# Nanobody mutations against a bacterial Tram-like protein

The target is a bacterial Tram-like protein: MDLSEFTKKRNFSCVLSGENLIFSYVGKSRFVLKDAVFLEHLCLDILEKYNIKNVNFSFVSHSALCSKAKAYLQMKGFSINASM

The starting nanobody, numbered sequentially along its chain: QVQLVESGGGLVQAGGSLRLSCAASGFIPDILGMGWYRQAPGKQRELVAAINNNGNTGYADFVKGRFTISRGNAKNTVYLQMNSLSVEDTAVYYCATTVIYPGATRSTDYWGQGTQVTVSS

All structures here are computed, so every effect on binding is a prediction rather than a measurement.

## L32K, R106L and S107I

What happens when the nanobody takes L32K, R106L and S107I together?

Predicted binding is reduced, so the starting design remains the reference, the best design so far. In that design, Leu32 of CDR1 grazes target residues Gln74 to Gly77. In CDR3, Arg106 rests against the target's Leu44 and forms a salt bridge with its Asp45, while Ser107 makes only slight contact. Leucine cannot keep that salt bridge, but the variant has no reliable bound model, and no single mutation can be blamed.

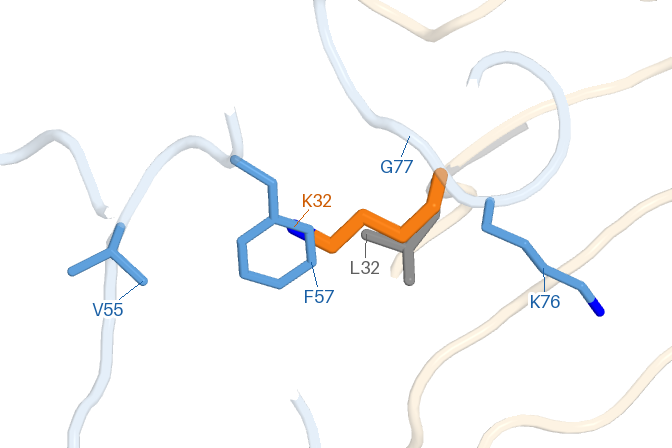
L32K, with the old side chain in gray, the new one in orange, and target residues Val55, Phe57, Lys76 and Gly77 in blue. Here and below, any dashes link polar atoms that lie close in one sampled model; some don't hold up in repeat predictions, and the text doesn't count them.

## L32T

How does L32T fare on its own?

The calculation disfavors it. Leucine's light contact with the target's Met75 and its neighbors may matter more than it appears to, and the shorter, more polar threonine may not reproduce it. Where threonine would sit is uncertain.

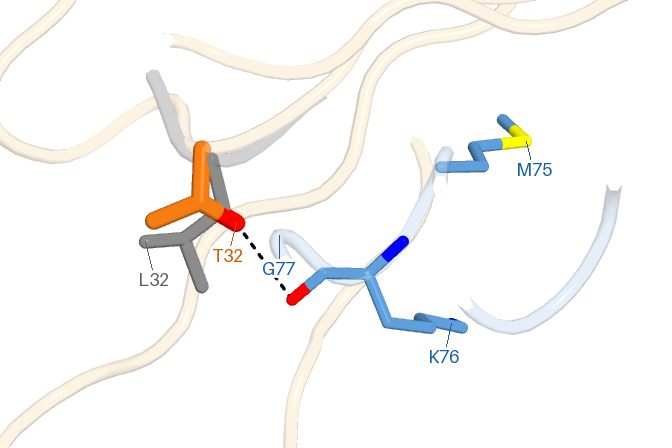
L32T beside target residues Met75, Lys76 and Gly77.

## S107T

What does adding a methyl group through S107T do?

It is expected to enhance affinity, and this variant becomes the reference. Threonine, like serine, only brushes the target's Glu40 and Leu44. Elsewhere, the nanobody loses hydrogen bonds from its Gly33 to target Met75 and from its Asn56 to target Ser79, so the contacts do not explain the gain.

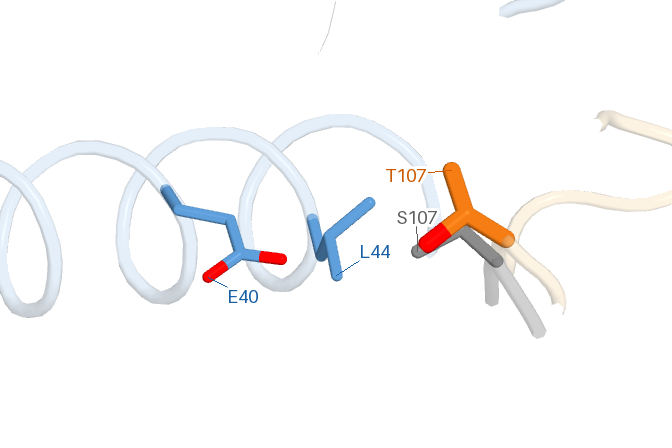
S107T with target residues Glu40 and Leu44.

## N52V, R106K and D109S

How do N52V, R106K and D109S act in combination?

They are predicted to be strongly deleterious. In the reference, Asn52 of CDR2 hydrogen-bonds to the backbone of target Phe78, while Arg106 now pairs with target Glu48 and Asp109 with target Lys76. Valine has no polar group and serine no charge, so two of these links are probably lost, although lysine keeps arginine's charge. No dependable pose emerges, and the individual effects cannot be separated.

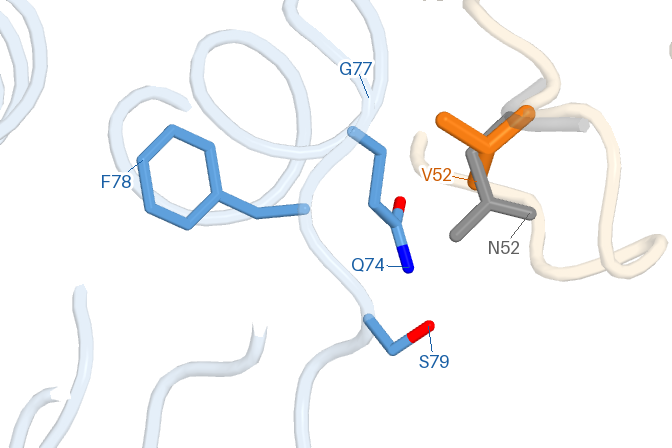
N52V laid onto the reference pose, with target residues Gln74, Gly77, Phe78 and Ser79.

## D30R

What follows from reversing a CDR1 charge with D30R?

Predicted binding is improved, and D30R joins S107T in the reference. Asp30 has no lasting contact with the target, whereas arginine hydrogen-bonds to the target's Asn56 and to the backbone of its Val55. The longer side chain, tipped with hydrogen-bond donors, seems to reach partners that aspartate cannot.

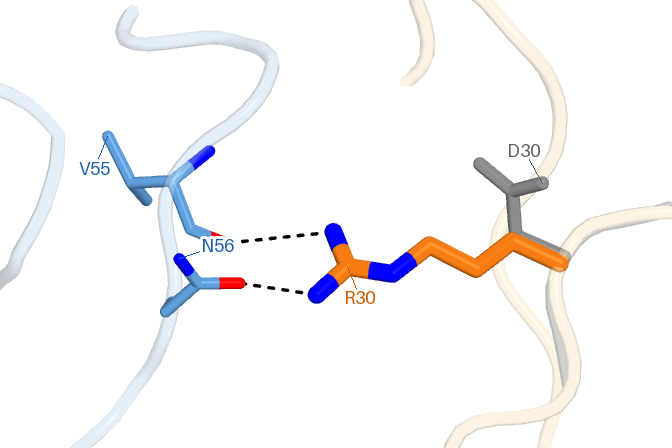
D30R with target residues Val55 and Asn56.

## N52H, A104Q and R106H

What is the joint effect of N52H, A104Q and R106H?

The calculation strongly favors them, and all three enter the reference. Asn52 lies against target Gln74 and bonds to the Phe78 backbone. Histidine spreads across the target's Gln74, Gly77, Phe78 and Ser79, hydrogen-bonding to the backbones of Gly77 and Ser79. Its flat, polar ring plausibly suits this stretch of accessible backbone.

Gln104, like alanine, only skims target Lys53, and His106 gives up the salt bridge to target Glu48. The nanobody's Asn54 and Thr98 also lose hydrogen bonds. The new contacts center on His52, but this variant alone cannot assign the credit.

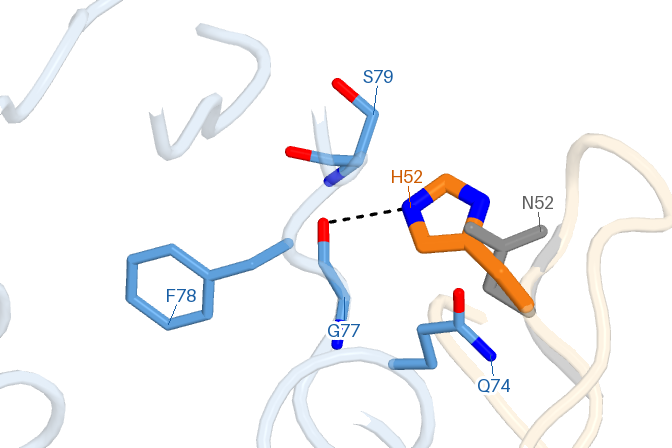
N52H among target residues Gln74, Gly77, Phe78 and Ser79.

## H52N

What if H52N restores asparagine while Gln104 and His106 stay?

The reversal is computed to be unfavorable, so His52 is kept. Asparagine returns to its smaller footprint on target Gln74 and Phe78. The nanobody's Asn54 and Thr98 regain their hydrogen bonds to target Ser79 and Lys76, apparently without making up the difference. This isolates a predicted benefit from histidine, though the loss is milder than the earlier gain, leaving room for a contribution from the other two mutations.

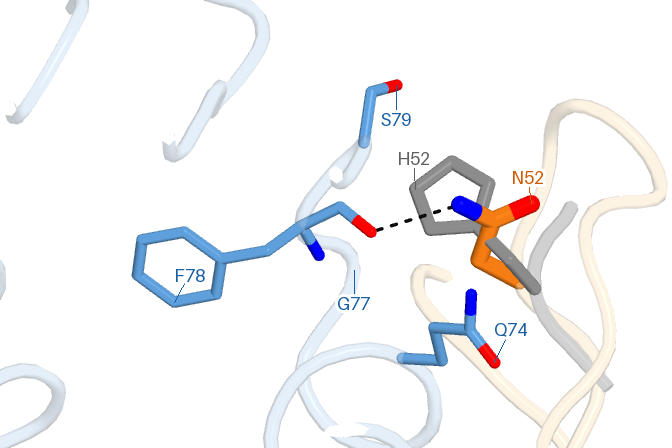
H52N among target residues Gln74, Gly77, Phe78 and Ser79.

## T57H, G103E and T105Q

How does the interface respond to T57H, G103E and T105Q?

Predicted binding is greatly reduced. In CDR3, Thr105 nestles against the target's Leu47, Asn51 and Lys53, and glutamine trades that packing for a hydrogen bond to Asn51. Position 103 loses its backbone hydrogen bond to target Lys53, while position 57 stays marginal. The nanobody's His52 also lets go of target Ser79. These losses seem to outweigh new contacts with target Lys76, but which mutation is responsible is unresolved.

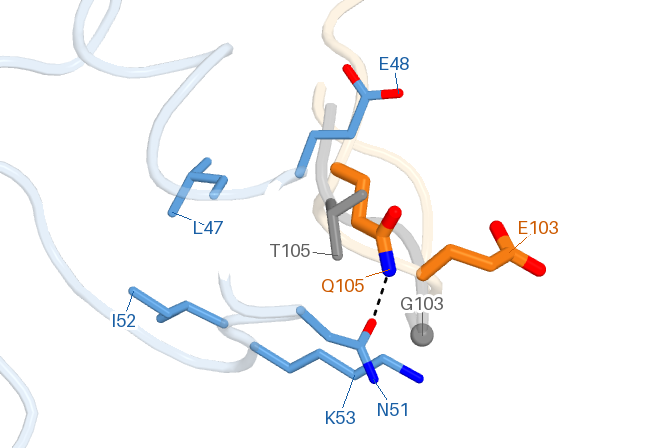
T105Q and G103E with target residues Leu47, Glu48, Asn51, Ile52 and Lys53.

## M34I, N54K and A96Y

What comes of combining M34I, N54K and A96Y?

The set is expected to reduce affinity sharply. In the reference, Met34 and Ala96 just reach the target's Met75, and Asn54 just reaches its Ser79. The variant cannot be placed with confidence. A bulky tyrosine might crowd the interface, or isoleucine might disturb the nanobody's own packing, but these faint contacts do not identify a cause.

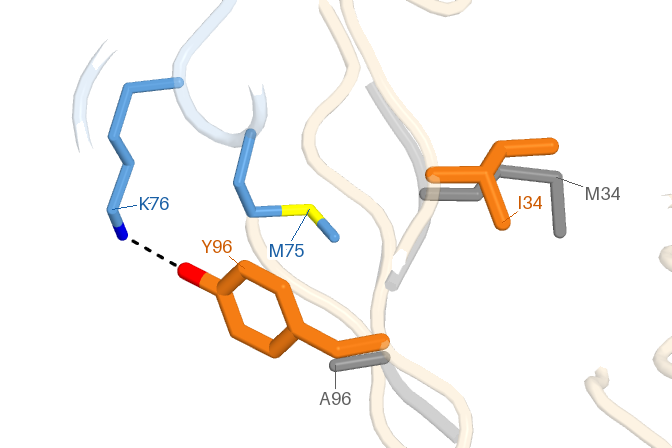
A96Y and M34I with target residues Met75 and Lys76.

## G35E

What happens when G35E gives a CDR1 glycine a side chain?

The mutation is computed to be highly unfavorable. Gly35 lies at the edge of the target's hydrophobic Met75, and with glutamate no convincing complex forms. There may be little room here, and burying a carboxylate beside methionine would cost it its contact with water.

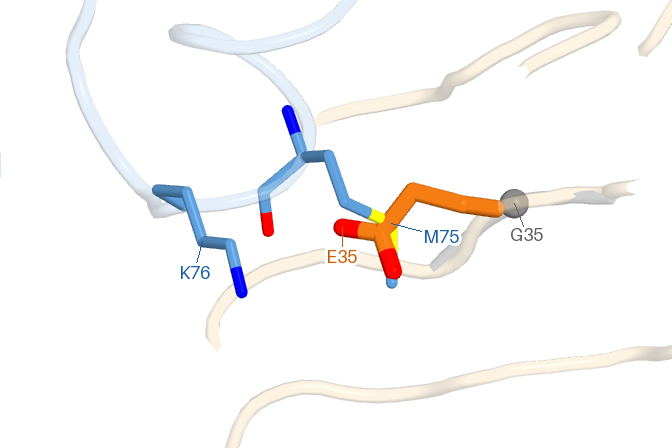
G35E superimposed on the reference pose, near target residues Met75 and Lys76.

## L32W

Does a large ring, introduced by L32W, change the prediction?

Yes, it is predicted to be strongly deleterious. Leu32 now lightly meets the target's Phe57 as well as Gln74 to Gly77. Tryptophan is also hydrophobic, but it may be too bulky for this spot, and its own contacts cannot be established.

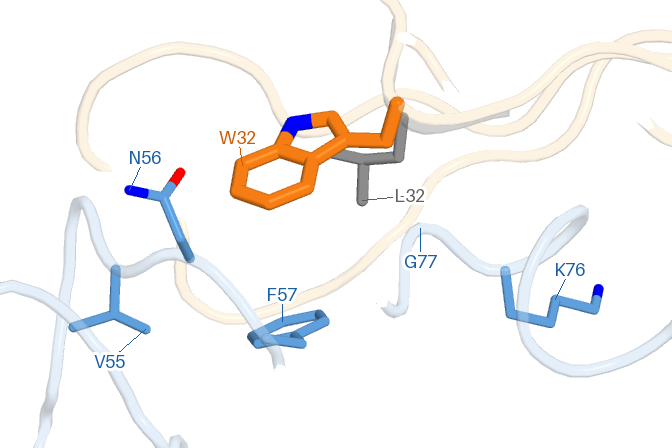
L32W with target residues Val55, Asn56, Phe57, Lys76 and Gly77.

## L32Y

How does L32Y compare with the reference?

Predicted binding is again much reduced, with no trustworthy pose. Tyrosine is smaller than tryptophan but still longer and more rigid than leucine. Taken with threonine, the two aromatics suggest that the surface near target Phe57 and Lys76 prefers a medium-sized aliphatic side chain.

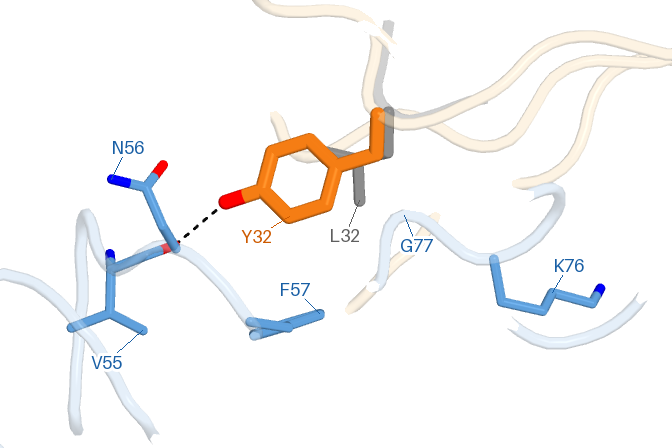
L32Y beside target residues Val55, Asn56, Phe57, Lys76 and Gly77.

## H52Y

What does exchanging one ring for another through H52Y do?

The calculation heavily disfavors it, and the binding geometry becomes uncertain. Histidine's compact ring both packs and hydrogen-bonds at the target's Gly77 and Ser79. Tyrosine carries its only polar group at the far end of a larger ring, so it probably cannot meet this backbone as histidine does, or even as asparagine does.

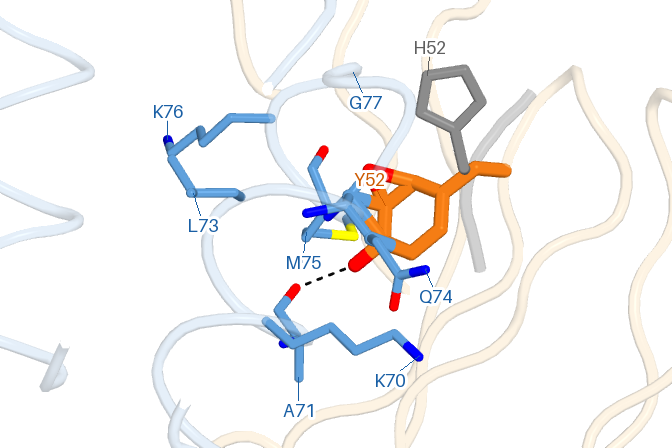
H52Y with target residues including Ala71, Gln74, Met75 and Gly77.

## L32E

What is the effect of a negative charge from L32E?

It is expected to reduce affinity greatly. The target's Lys76 is among Leu32's neighbors and might seem a natural partner for glutamate, yet the variant settles into no clear pose. A nearby opposite charge apparently does not make up for losing leucine's nonpolar shape.

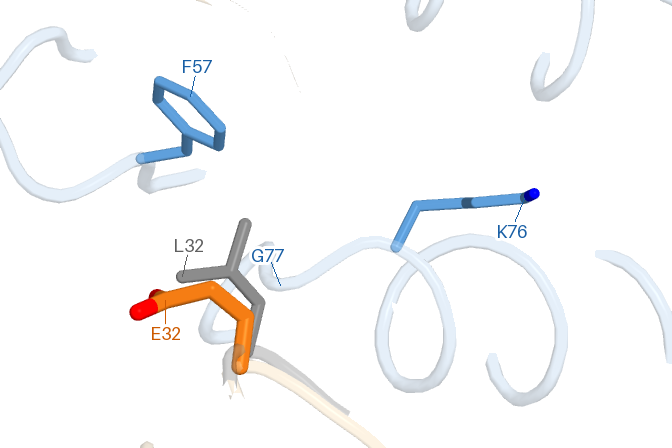
L32E placed on the reference pose, with target residues Phe57, Lys76 and Gly77.

## A50M

How does lengthening a CDR2 side chain with A50M play out?

It is computed to be very unfavorable. Ala50 already sits against Ala71 and Met75 on a target helix. Methionine suits that nonpolar chemistry but likely needs more space than exists where a methyl group makes contact, although there is no secure model of the variant to confirm this.

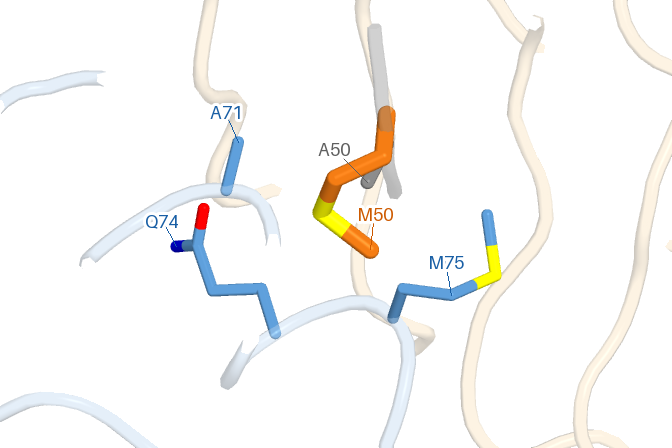
A50M facing target residues Ala71, Gln74 and Met75.

## G35D

What does the shorter acidic side chain of G35D do?

Like glutamate, it is predicted to be strongly deleterious, and it leaves the complex poorly defined. Both acids replace a glycine close to the target's Met75, so crowding, buried charge or both could be at work. These variants cannot distinguish size from charge.

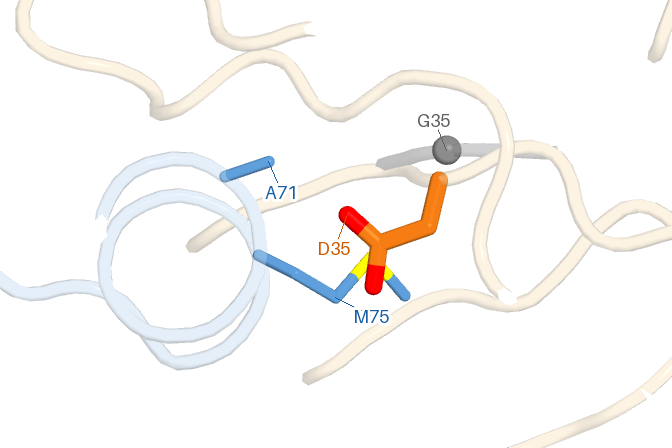
G35D overlaid on the reference pose, with target residues Ala71 and Met75.

## G103E

How does G103E behave by itself?

Predicted binding is essentially unchanged, and the reference keeps glycine. Glutamate preserves the backbone hydrogen bond to target Lys53 and adds a salt bridge to the same residue. That may bring little because water competes for charged groups at a protein surface. The large loss with T57H, G103E and T105Q therefore probably stems from one or both of the other mutations, or from the combination.

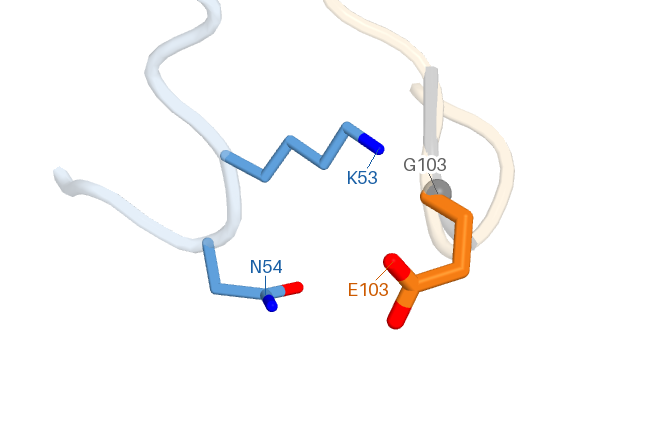
G103E with target residues Lys53 and Asn54.

## A50T, T98R and Q104Y

What results from A50T, T98R and Q104Y together?

They are strongly disfavored by the calculation. In the reference, Ala50 fits against target Ala71 and Met75, Thr98 leans on target Lys76, and Gln104 is peripheral. Threonine could crowd the helix, and arginine would bring a positive charge near the lysine. With three mutations and no reliable pose, both explanations remain tentative.

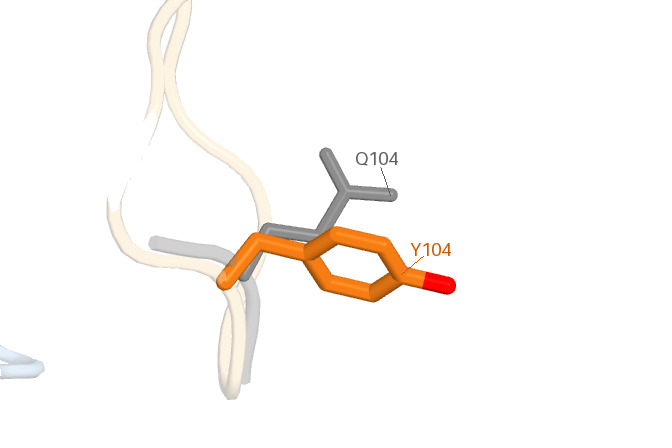
Q104Y laid onto the reference pose, with no target residue close enough to be drawn.

## D30R, N52H, A104Q, R106H and S107T

Which design ranks highest overall?

It is the one carrying these five mutations. Its predicted binding is greatly improved over the start, and its interface is modelled with confidence.

Its sequence is: QVQLVESGGGLVQAGGSLRLSCAASGFIPRILGMGWYRQAPGKQRELVAAIHNNGNTGYADFVKGRFTISRGNAKNTVYLQMNSLSVEDTAVYYCATTVIYPGQTHTTDYWGQGTQVTVSS

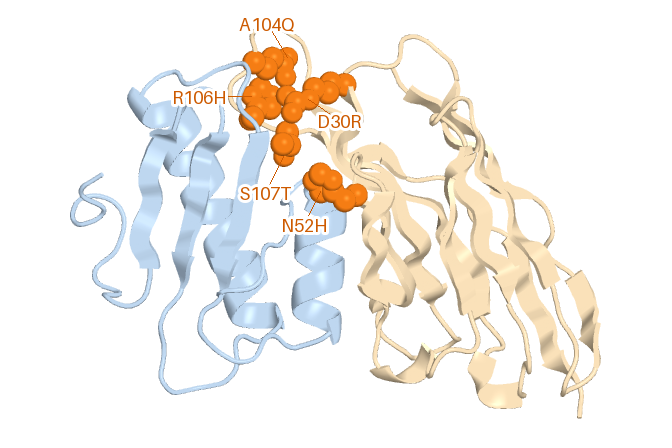
The whole final complex, with the target in pale blue, the nanobody in pale orange and the side chains that differ from the start as orange spheres.

What does this target want from a binder?

Along the target helix from Ser67 to Lys76, the predictions favor a close, largely nonpolar fit. The nanobody's Leu47 and small Ala50 cover target Ala71, Tyr72 and Met75. At one end, its Asp61 and Tyr59 backbone hydrogen-bond to target Ser67. At the other, its Thr98 and acidic Asp109 hold target Lys76.

Around that helix, they favor side chains that reach the target's backbone: histidine at nanobody position 52 for Gly77 and Ser79, and arginine at position 30 for Val55. In CDR3, the Gly103 backbone and compact Thr105 engage the region around target Lys53, and threonine is preferred to serine at 107 for reasons the contacts leave open.

The predictions argue against acidic residues at nanobody position 35, a long side chain at 50, tyrosine at 52, and aromatic or polar replacements for Leu32. Even residues with little contact can be hard to replace, while an added salt bridge need not improve predicted binding.